# Fitting a nanobody to a nucleotidyltransferase domain

How does a binder cover greasy side chains when polar and charged groups lie right beside them? Burying hydrocarbon is usually favorable, but a polar group that loses its water needs another partner. That was the problem posed by this target, a polymerase beta nucleotidyltransferase domain-containing protein from Pseudomonadota, at a site where strands and helices brought leucines together with tyrosine, lysine and aspartate.

All the structures and binding outcomes here were computed predictions, and none came from an assay.

The target sequence: MKYGLSVQVIDQLRAVFSRYPDIKLVYLFGSRAAGNFRDGSDIDLAVLAPTMTESAFTALWNEVDSLPLVFKVDCIHFEQLENAALKQKILDSGVKFYPA

The starting nanobody: EVQLVESGGGLVQPGGSLTLSCAASGFTVSDYRMAWYRQAPGKKRELVAGILDGGIIVYMDSVKGRFTISRDNAKNSVYLQMNSLRAEDTAVYYCAALGGGISKFQYWGQGTLVTVSS

Predicted structure:
């Protein structure tokens, strides 16, 4: 297990990201990246995709949300994030999730 | 001992250009996320540009097309080319080496001042 997630969960998420060529990088952040997560903790992902449109990101989000996972997956579009402190924290302590 | 040393700051007129340099010692710049941050008086430090995992480059919106971040692995250095400078770019600029989630260390230089004024 990595970040409290099975290889199957990780592979399912990465397979979705691989279908969107605009995605340059995905960081895992939050409690799972910090190593202080609980069993039911969310999977917090920051998607770095500077050329991705909002409609394409919505399609990505819906595809991730439709995965048969027991965890809530929270995907954010990094370039659209207005919270400068969170952007800095993601770049400072986020763990490379995709590509593998 | 890890060190990051910024240089190249100064006084420049609006529309002018400067190149900032960040010389690193004690680690290899290609192993880390390398970034330039800036802090204007009375404001919070903000990301300007970064070279991230896999060589992915990011810029803040207000500097896109004007600033270019680059890395020279042979000199173990990172650069910020700043063109078309504006008064709002006035700040102390910091070079930073940022870790990933497992290795949560970060290193900062002492900064170099850029003043854009007539």
């Amino acid at each position: 297990m990595k970040y409290g997630l099975s290889v199957q969960v990780i592979d399912q998420l990465r397979a979705v990201f691989s279908r969107y060529p605009d995605i340059k990088l995905v960081y895992l952040f939050g409690s799972r990246a910090a190593g202080n997560f609980r069993d039911g903790s969310d999977i917090d992902l920051a998607v770095l995709a500077p050329t991705m449109t909002e409609s394409a990101f919505t399609a990505l989000w819906n595809e991730v949300d439709s995965l048969p996972l027991v965890f809530k997956v929270d995907c954010i579009h990094f370039e659209q994030l207005e919270n400068a402190a969170l952007k800095q924290k993601i770049l400072d302590s986020g763990v490379k999730f995709y590509p593998a | 001992e890890v060190q990051l040393v910024e240089s190249g700051g100064g006084l420049v007129q609006p529309g002018g250009s400067l190149t900032l340099s960040c010389a690193a010692s004690g680690f290899t710049v290609s192993d880390y996320r390398m970034a330039w941050y800036r802090q204007a008086p009375g404001k919070k430090r903000e990301l300007v540009a970064g070279i991230l995992d896999g060589g992915i480059i990011v810029y803040m919106d207000s500097v896109k097309g004007r600033f270019t971040i680059s890395r020279d692995n042979a000199k173990n250095s990172v650069y910020l080319q700043m063109n078309s400078l504006r008064a709002e770019d006035t700040a102390v600029y910091y070079c930073a080496a940022l870790g990933g989630g497992i290795s949560k260390f970060q290193y900062w230089g002492q900064g170099t001042l850029v003043t854009v004024s007539s």

Residues are numbered sequentially along each chain, with no antibody numbering scheme.

In the starting model, the binder's CDR2 lay against the target's strands around Leu25 and Tyr27, with Arg33 of CDR1 alongside. The framework met the target's helix at Gln88 and Leu91, and CDR3 reached target Ala34 and the stretch from Asp92 to Gly94. Each trial was made from, and compared with, the best design so far, which we'll call the reference.

## CDR3 at the end of the helix

Trial 1 paired Gly101Tyr with Lys104Trp in CDR3, and computed binding went down. In the reference, the backbone of Gly101 hydrogen-bonded to that of target Ser93 and Gly94, while Lys104 rested on target Ala34. The variant could not be placed with confidence. Large rings may have crowded this close approach, but we can't say which edit was responsible. Neither was kept.

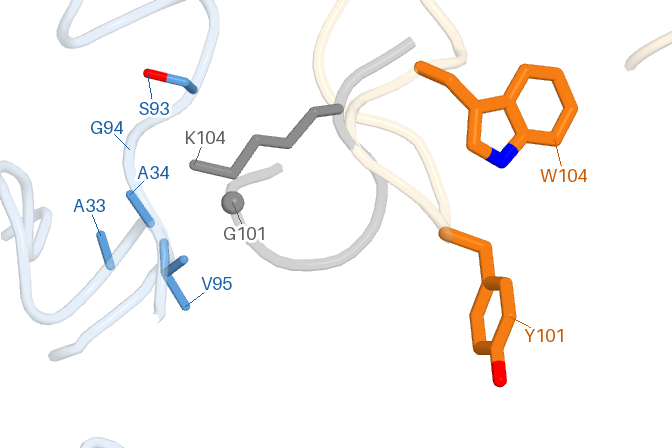
Gly101Tyr and Lys104Trp laid onto the earlier pose, with old side chains gray, new ones orange, and target residues including Ala34, Ser93 and Gly94 blue. Each close-up shows one of several predicted models, with close polar atoms joined by dashes; some don't hold up in repeat predictions, and the text doesn't count them.

## CDR2 against the strands

In trial 2, Asp53Leu in CDR2 sent computed binding far down. The aspartate had lain against target Leu25, Tyr27 and Lys96, and had hydrogen-bonded to that tyrosine. Leucine, similar in size but unable to make such a bond, gave no reliable pose. That suggested the polar end mattered, and Asp53 stayed.

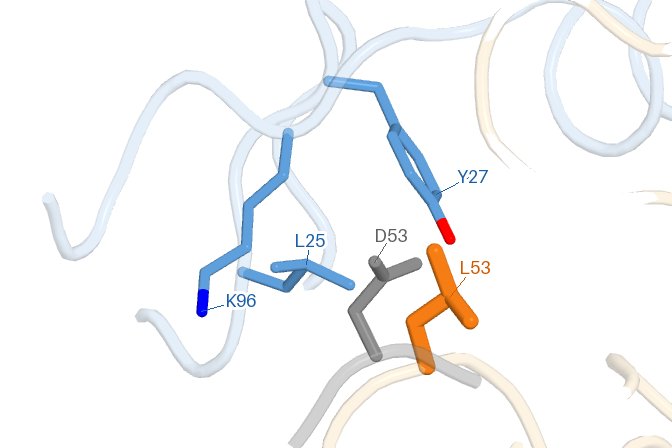
Asp53Leu beside target Leu25, Tyr27 and Lys96.

Next door, trial 3 made Leu52Pro, and computed binding fell steeply. Leu52 had touched target Leu25, Tyr27 and Leu91, bridging strand and helix. Proline reaches less far and constrains the backbone, either of which could explain why no dependable complex emerged. The leucine was retained.

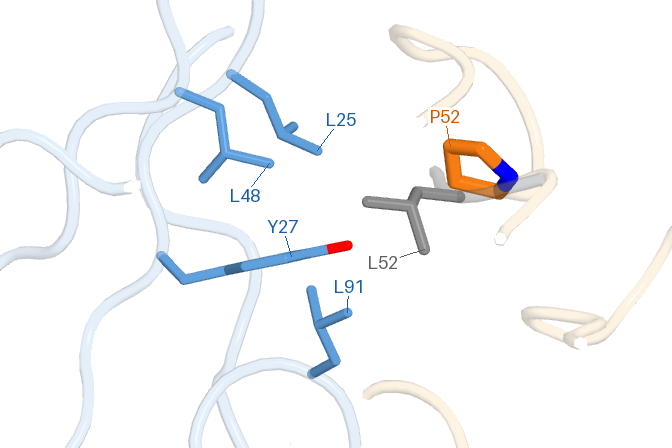
Leu52Pro laid onto the earlier pose, near target Leu25, Tyr27, Leu48 and Leu91.

## CDR3 and target Asp92

Trial 4 combined Leu98Lys and Lys104Gly in CDR3, and computed binding went up. Leu98 had only grazed target Leu91 and Asp92, and the new lysine was just as lightly engaged with target Asp92, Gly94 and Val95. Position 104 traded packing on target Ala34 for a backbone-to-backbone hydrogen bond with target Asp92.

The pose shifted, too. In the framework, Tyr37 gained a hydrogen bond to target Asp92, and Leu47 gained packing and a backbone hydrogen bond with target Gln88. The bonds from binder Gly101 to target Ser93 and from binder Gln106 to target Asp92 disappeared. Glycine may have let the loop settle closer, though neither edit was tested alone. Both entered the reference.

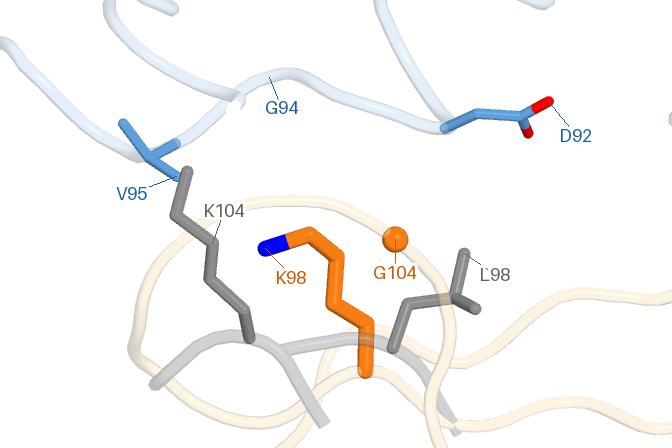
Leu98Lys and Lys104Gly near target Asp92, Gly94 and Val95, with the old binder laid onto the new pose.

## CDR2 around target Leu25

With Ile56Tyr in CDR2, trial 5 left computed binding about level. Isoleucine had sat against target Lys24 and Leu25. Tyrosine gave up the lysine, extended to target Leu48 and Pro50, and hydrogen-bonded to target Glu79. Perhaps those gains only offset the lost contact and the cost of stripping water from polar groups. The reference kept Ile56.

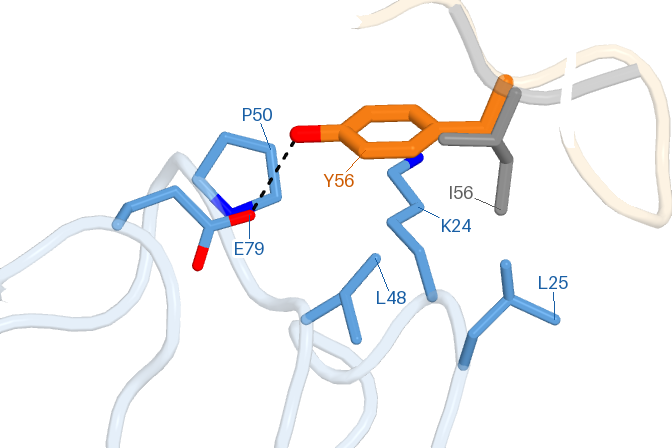
Ile56Tyr among target Lys24, Leu25, Leu48, Pro50 and Glu79.

Trial 6 made Asp53Val, and computed binding dropped sharply. Valine had no way to replace the aspartate's hydrogen bond to target Tyr27, and the model found no convincing placement. Since valine is small, excess bulk seemed an unlikely explanation. The edit was discarded.

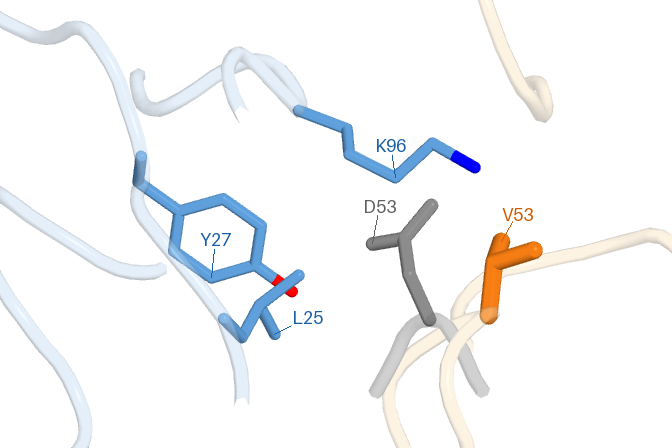
Asp53Val laid onto the earlier pose, with target Leu25, Tyr27 and Lys96.

Asp53Ile, in trial 7, also took computed binding far down and was set aside. You might expect isoleucine to suit the neighboring target Leu25, but no trustworthy pose resulted. Extra hydrocarbon apparently could not stand in for a carboxylate beside target Tyr27 and Lys96.

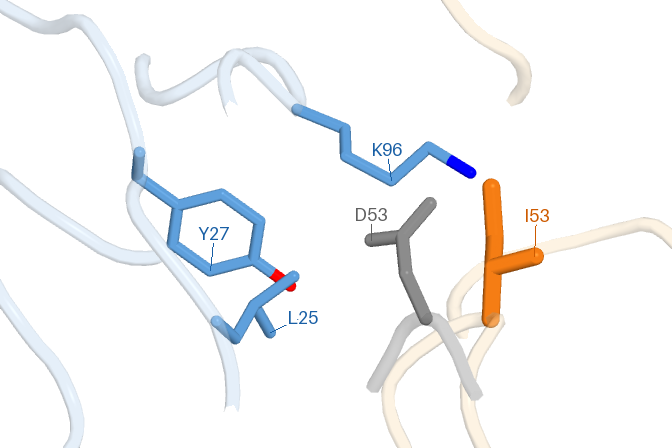
Asp53Ile laid onto the earlier pose, next to target Leu25, Tyr27 and Lys96.

## Along the CDR3 loop

Trial 8 introduced Gly101Phe, and computed binding hardly moved. In this reference, the glycine merely brushed target Val95. Phenylalanine skimmed target Lys2, Tyr3, Val95 and Lys96, while binder Gly100 gained a main-chain hydrogen bond with target Lys96. There seemed to be room for a ring but little to hold it, and Gly101 remained.

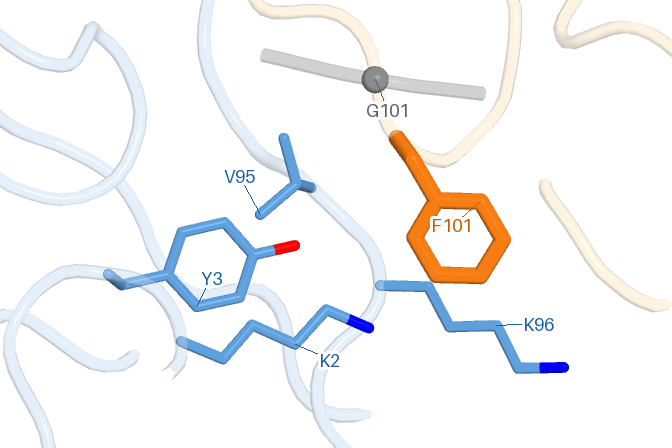
Gly101Phe near target Lys2, Tyr3, Val95 and Lys96.

In trial 9, Phe105Tyr raised computed binding and joined the reference. Both rings leaned on target Asp92. Elsewhere, binder Arg33 and Ser103 lost their hydrogen bonds to the target backbone at Leu91 and Ser93, respectively. A hydroxyl may be more comfortable in these polar surroundings, but the contacts did not explain the gain.

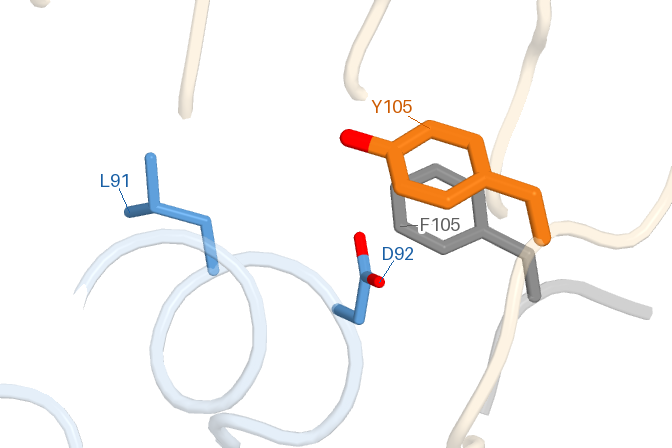
Phe105Tyr beside target Leu91 and Asp92.

## CDR1 and CDR2 around target Tyr27

Trial 10 made Arg33Tyr in CDR1, and computed binding went down. Arginine had packed against target Tyr27 and hydrogen-bonded both to it and to the backbone of target Gly94. The new ring made only glancing contact with target Tyr27. Binder Asp53 gained a salt bridge to target Lys96, and binder Gly100 and Ser103 gained bonds to the target backbone, yet these did not make up the difference. The ring may have fitted this spot poorly, and it was not kept.

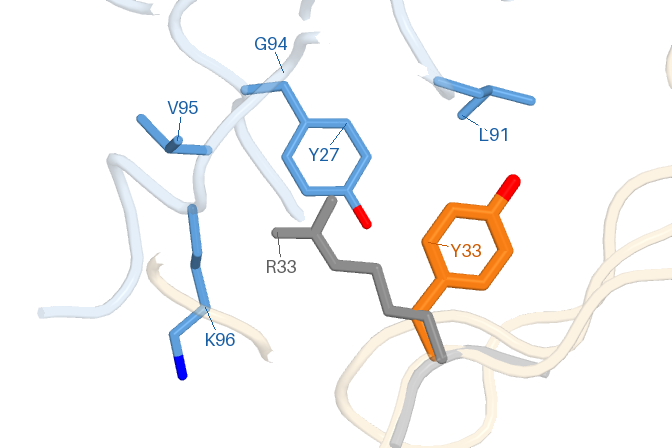
Arg33Tyr with target Tyr27, Leu91, Gly94 and Lys96.

Trial 11, Asp53Phe in CDR2, brought a large fall in computed binding. The reference aspartate touched target Leu25 and Lys96 and still hydrogen-bonded to target Tyr27. Phenylalanine removed the charge and added bulk, and its complex was too uncertain to interpret. The reference was unchanged.

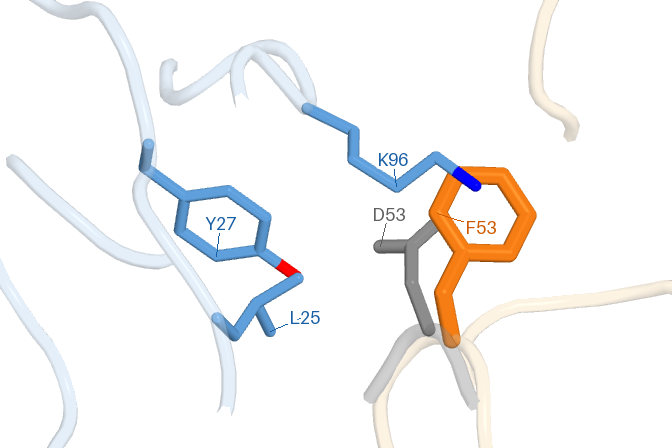
Asp53Phe laid onto the earlier pose, by target Leu25, Tyr27 and Lys96.

With Asp53Trp in trial 12, computed binding again went far down. No credible pose was found. Tryptophan can donate a hydrogen bond, but it cannot accept one as a carboxylate can, which may be what target Tyr27 needed. Its size could have added to the trouble, and Asp53 stayed.

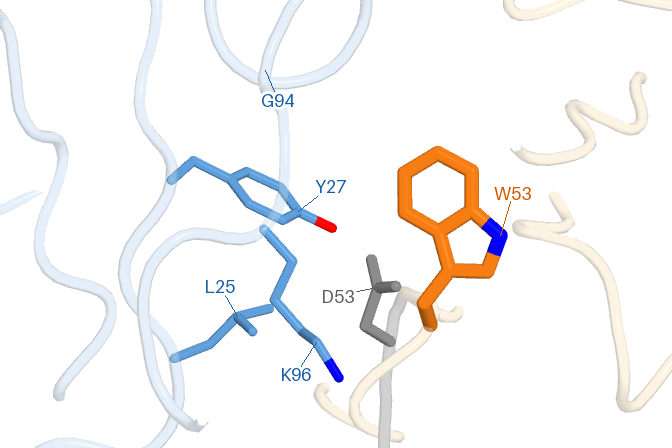
Asp53Trp laid onto the earlier pose, among target Leu25, Tyr27, Gly94 and Lys96.

Trial 13 swapped one isomer for another, Ile56Leu, and computed binding rose. Leucine preserved the contacts with target Lys24 and Leu25 and added target Leu48. Moving the branch outward probably suited this patch, even though binder Val58 came away from target Leu91 and binder Tyr105 from target Asp92. Leu56 was carried forward.

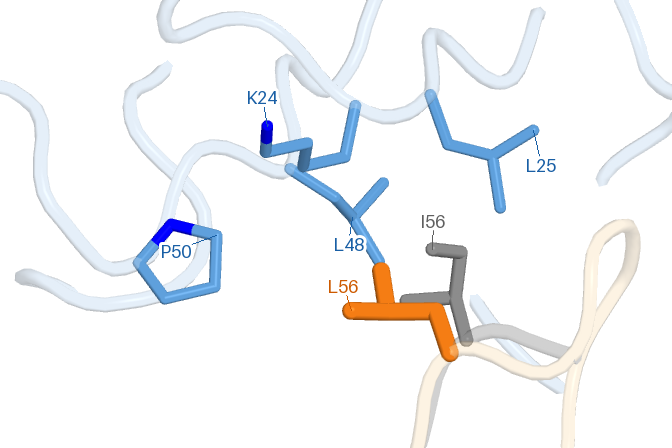
Ile56Leu with target Lys24, Leu25, Leu48 and Pro50.

In trial 14, Asp53Glu left computed binding essentially unchanged. Glutamate reproduced the packing against target Leu25, Tyr27 and Lys96, along with the hydrogen bond to the tyrosine. Binder Arg33, Ser103 and Tyr105 regained contacts on the target helix, to no net benefit. Aspartate stayed, but the comparison suggested that the carboxylate mattered more than the exact length of the side chain.

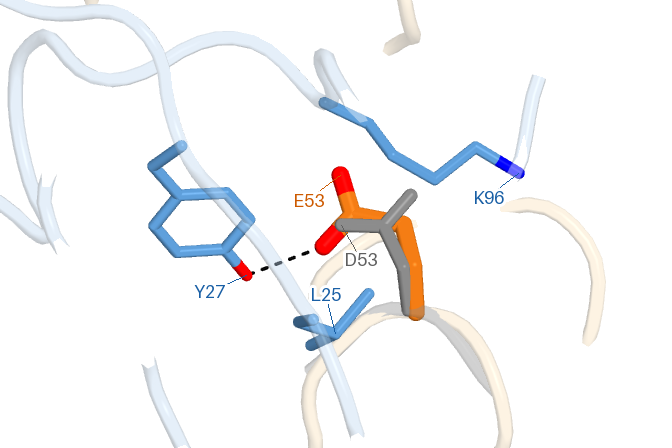
Asp53Glu beside target Leu25, Tyr27 and Lys96.

Leu52Trp, in trial 15, cut computed binding severely. Leucine had nestled against target Leu25 and Leu91, whereas the tryptophan variant had no well-defined pose. The indole was probably too large for the space between strand and helix, so Leu52 remained.

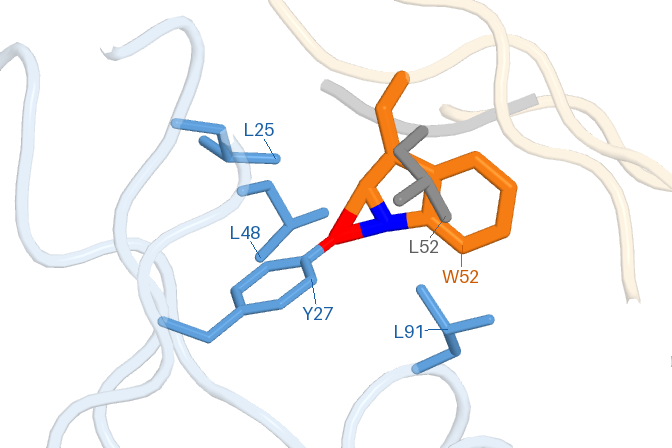
Leu52Trp among target Leu25, Tyr27, Leu48 and Leu91.

Trial 16 made Arg33Pro in CDR1, and computed binding went up. Proline gave up the arginine's hydrogen bonds to target Tyr27 and Gly94 and scarcely reached the tyrosine. Elsewhere, binder Val58 returned to target Leu91, and binder Lys98 gained a hydrogen bond to that residue's backbone. Against that, binder Tyr37 lost its packing on target Gln88, and binder Lys64 drew near the similarly charged target Lys87.

Proline's own contacts did not explain the result. It may have stiffened the loop or freed space for its neighbors in a way that tyrosine could not. This variant became the reference.

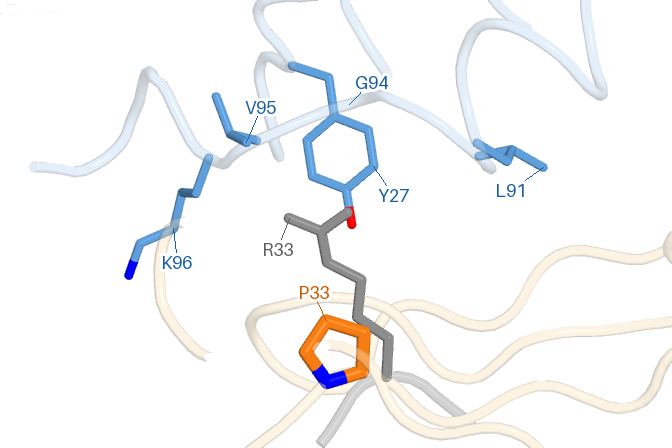
Arg33Pro with target Tyr27, Leu91, Gly94 and Lys96.

## The helix at target Leu91 and Asp92

In trial 17, Val58Met in CDR2 lowered computed binding. Valine had rested on target Leu91, and methionine kept that contact while also reaching target Phe78. The contacts therefore did not account for the loss, although ordering a long, flexible side chain may have cost more than it returned. Val58 was retained.

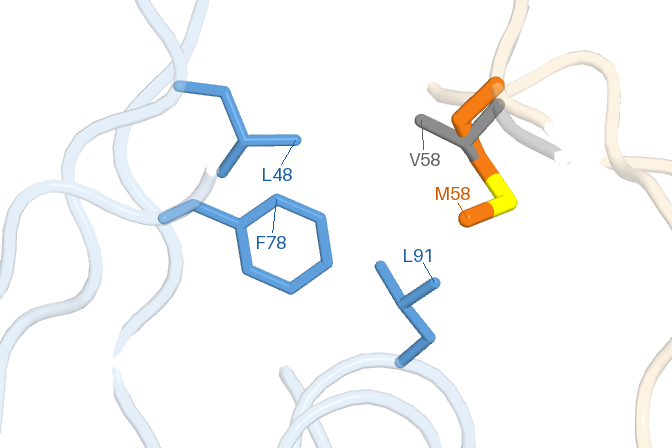
Val58Met near target Leu48, Phe78 and Leu91.

Trial 18 joined Ser103Thr with Tyr105Thr in CDR3, and computed binding fell. Ser103 had touched target Ser93 and hydrogen-bonded to its backbone, whereas Thr103 lay against target Ala34. Tyr105 had packed against target Asp92, whereas Thr105 found no lasting partner. Binder Leu52 and Asp53 also lost packing on target Tyr27, as did binder Val58 on target Leu91. Either edit could have loosened the interface, and neither was kept.

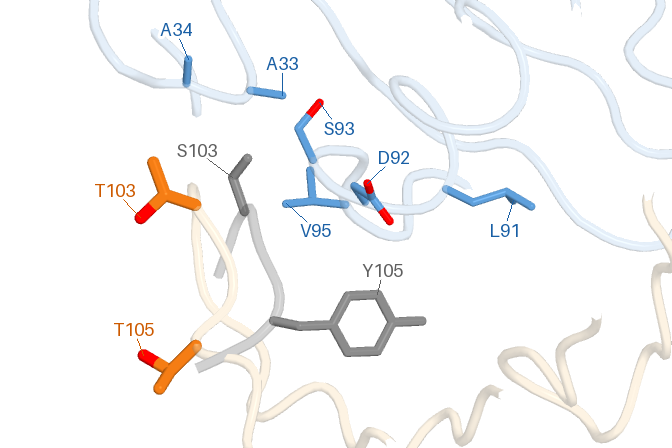
Ser103Thr and Tyr105Thr with target Ala34, Leu91, Asp92 and Ser93.

## The interface as a whole

The best design overall came from trial 16. It carried Arg33Pro, Ile56Leu, Leu98Lys, Lys104Gly and Phe105Tyr, its computed binding stood far above that of the start, and its interface was predicted with confidence.

Its sequence: EVQLVESGGGLVQPGGSLTLSCAASGFTVSDYPMAWYRQAPGKKRELVAGILDGGLIVYMDSVKGRFTISRDNAKNSVYLQMNSLRAEDTAVYYCAAKGGGISGYQYWGQGTLVTVSS

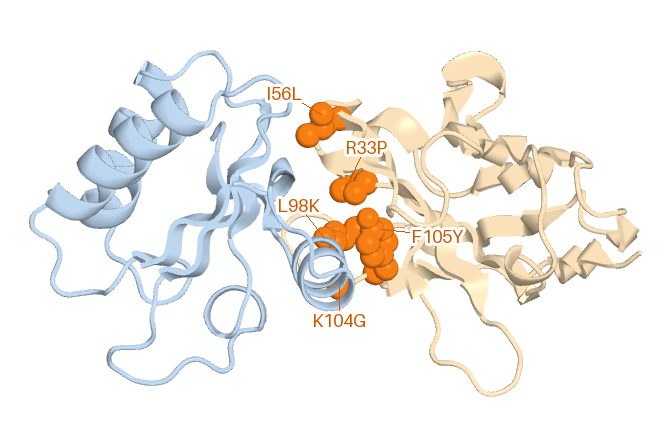
The whole final complex, with the target pale blue, the binder pale orange, and side chains that differ from the start as orange spheres.

So what did this target want? On the strands, the predictions favored a carboxylate at binder position 53, either aspartate or glutamate, hydrogen-bonded to target Tyr27 and close to target Lys96. Around it they favored moderately sized aliphatic side chains: Leu52 spanning target Leu25 and Leu91, Leu56 reaching target Leu48, and Val58 on target Leu91.

At the end of the helix, they favored hydrogen bonds to the target backbone from Leu91 to Gly94. Binder Lys98 and Gly104, tested only as a pair, supplied these along with Ser103, while Tyr105 lay against target Asp92. The framework took part as well, though it was never varied: Tyr37 bonded to target Asp92, Arg45 and Leu47 made backbone hydrogen bonds to target Gln88, and Asp61 formed a salt bridge with target Lys87. At binder position 33, proline was preferred to arginine, and arginine to tyrosine.

The predictions argued against hydrophobic or aromatic residues at binder position 53, proline or tryptophan at 52, and methionine at 58, and also against the paired rings at 101 and 104 and the paired threonines at 103 and 105. Touching more of the target was not enough. They favored a well-placed acid, with close-fitting hydrocarbon around it and CDR3 bonded along the target's backbone.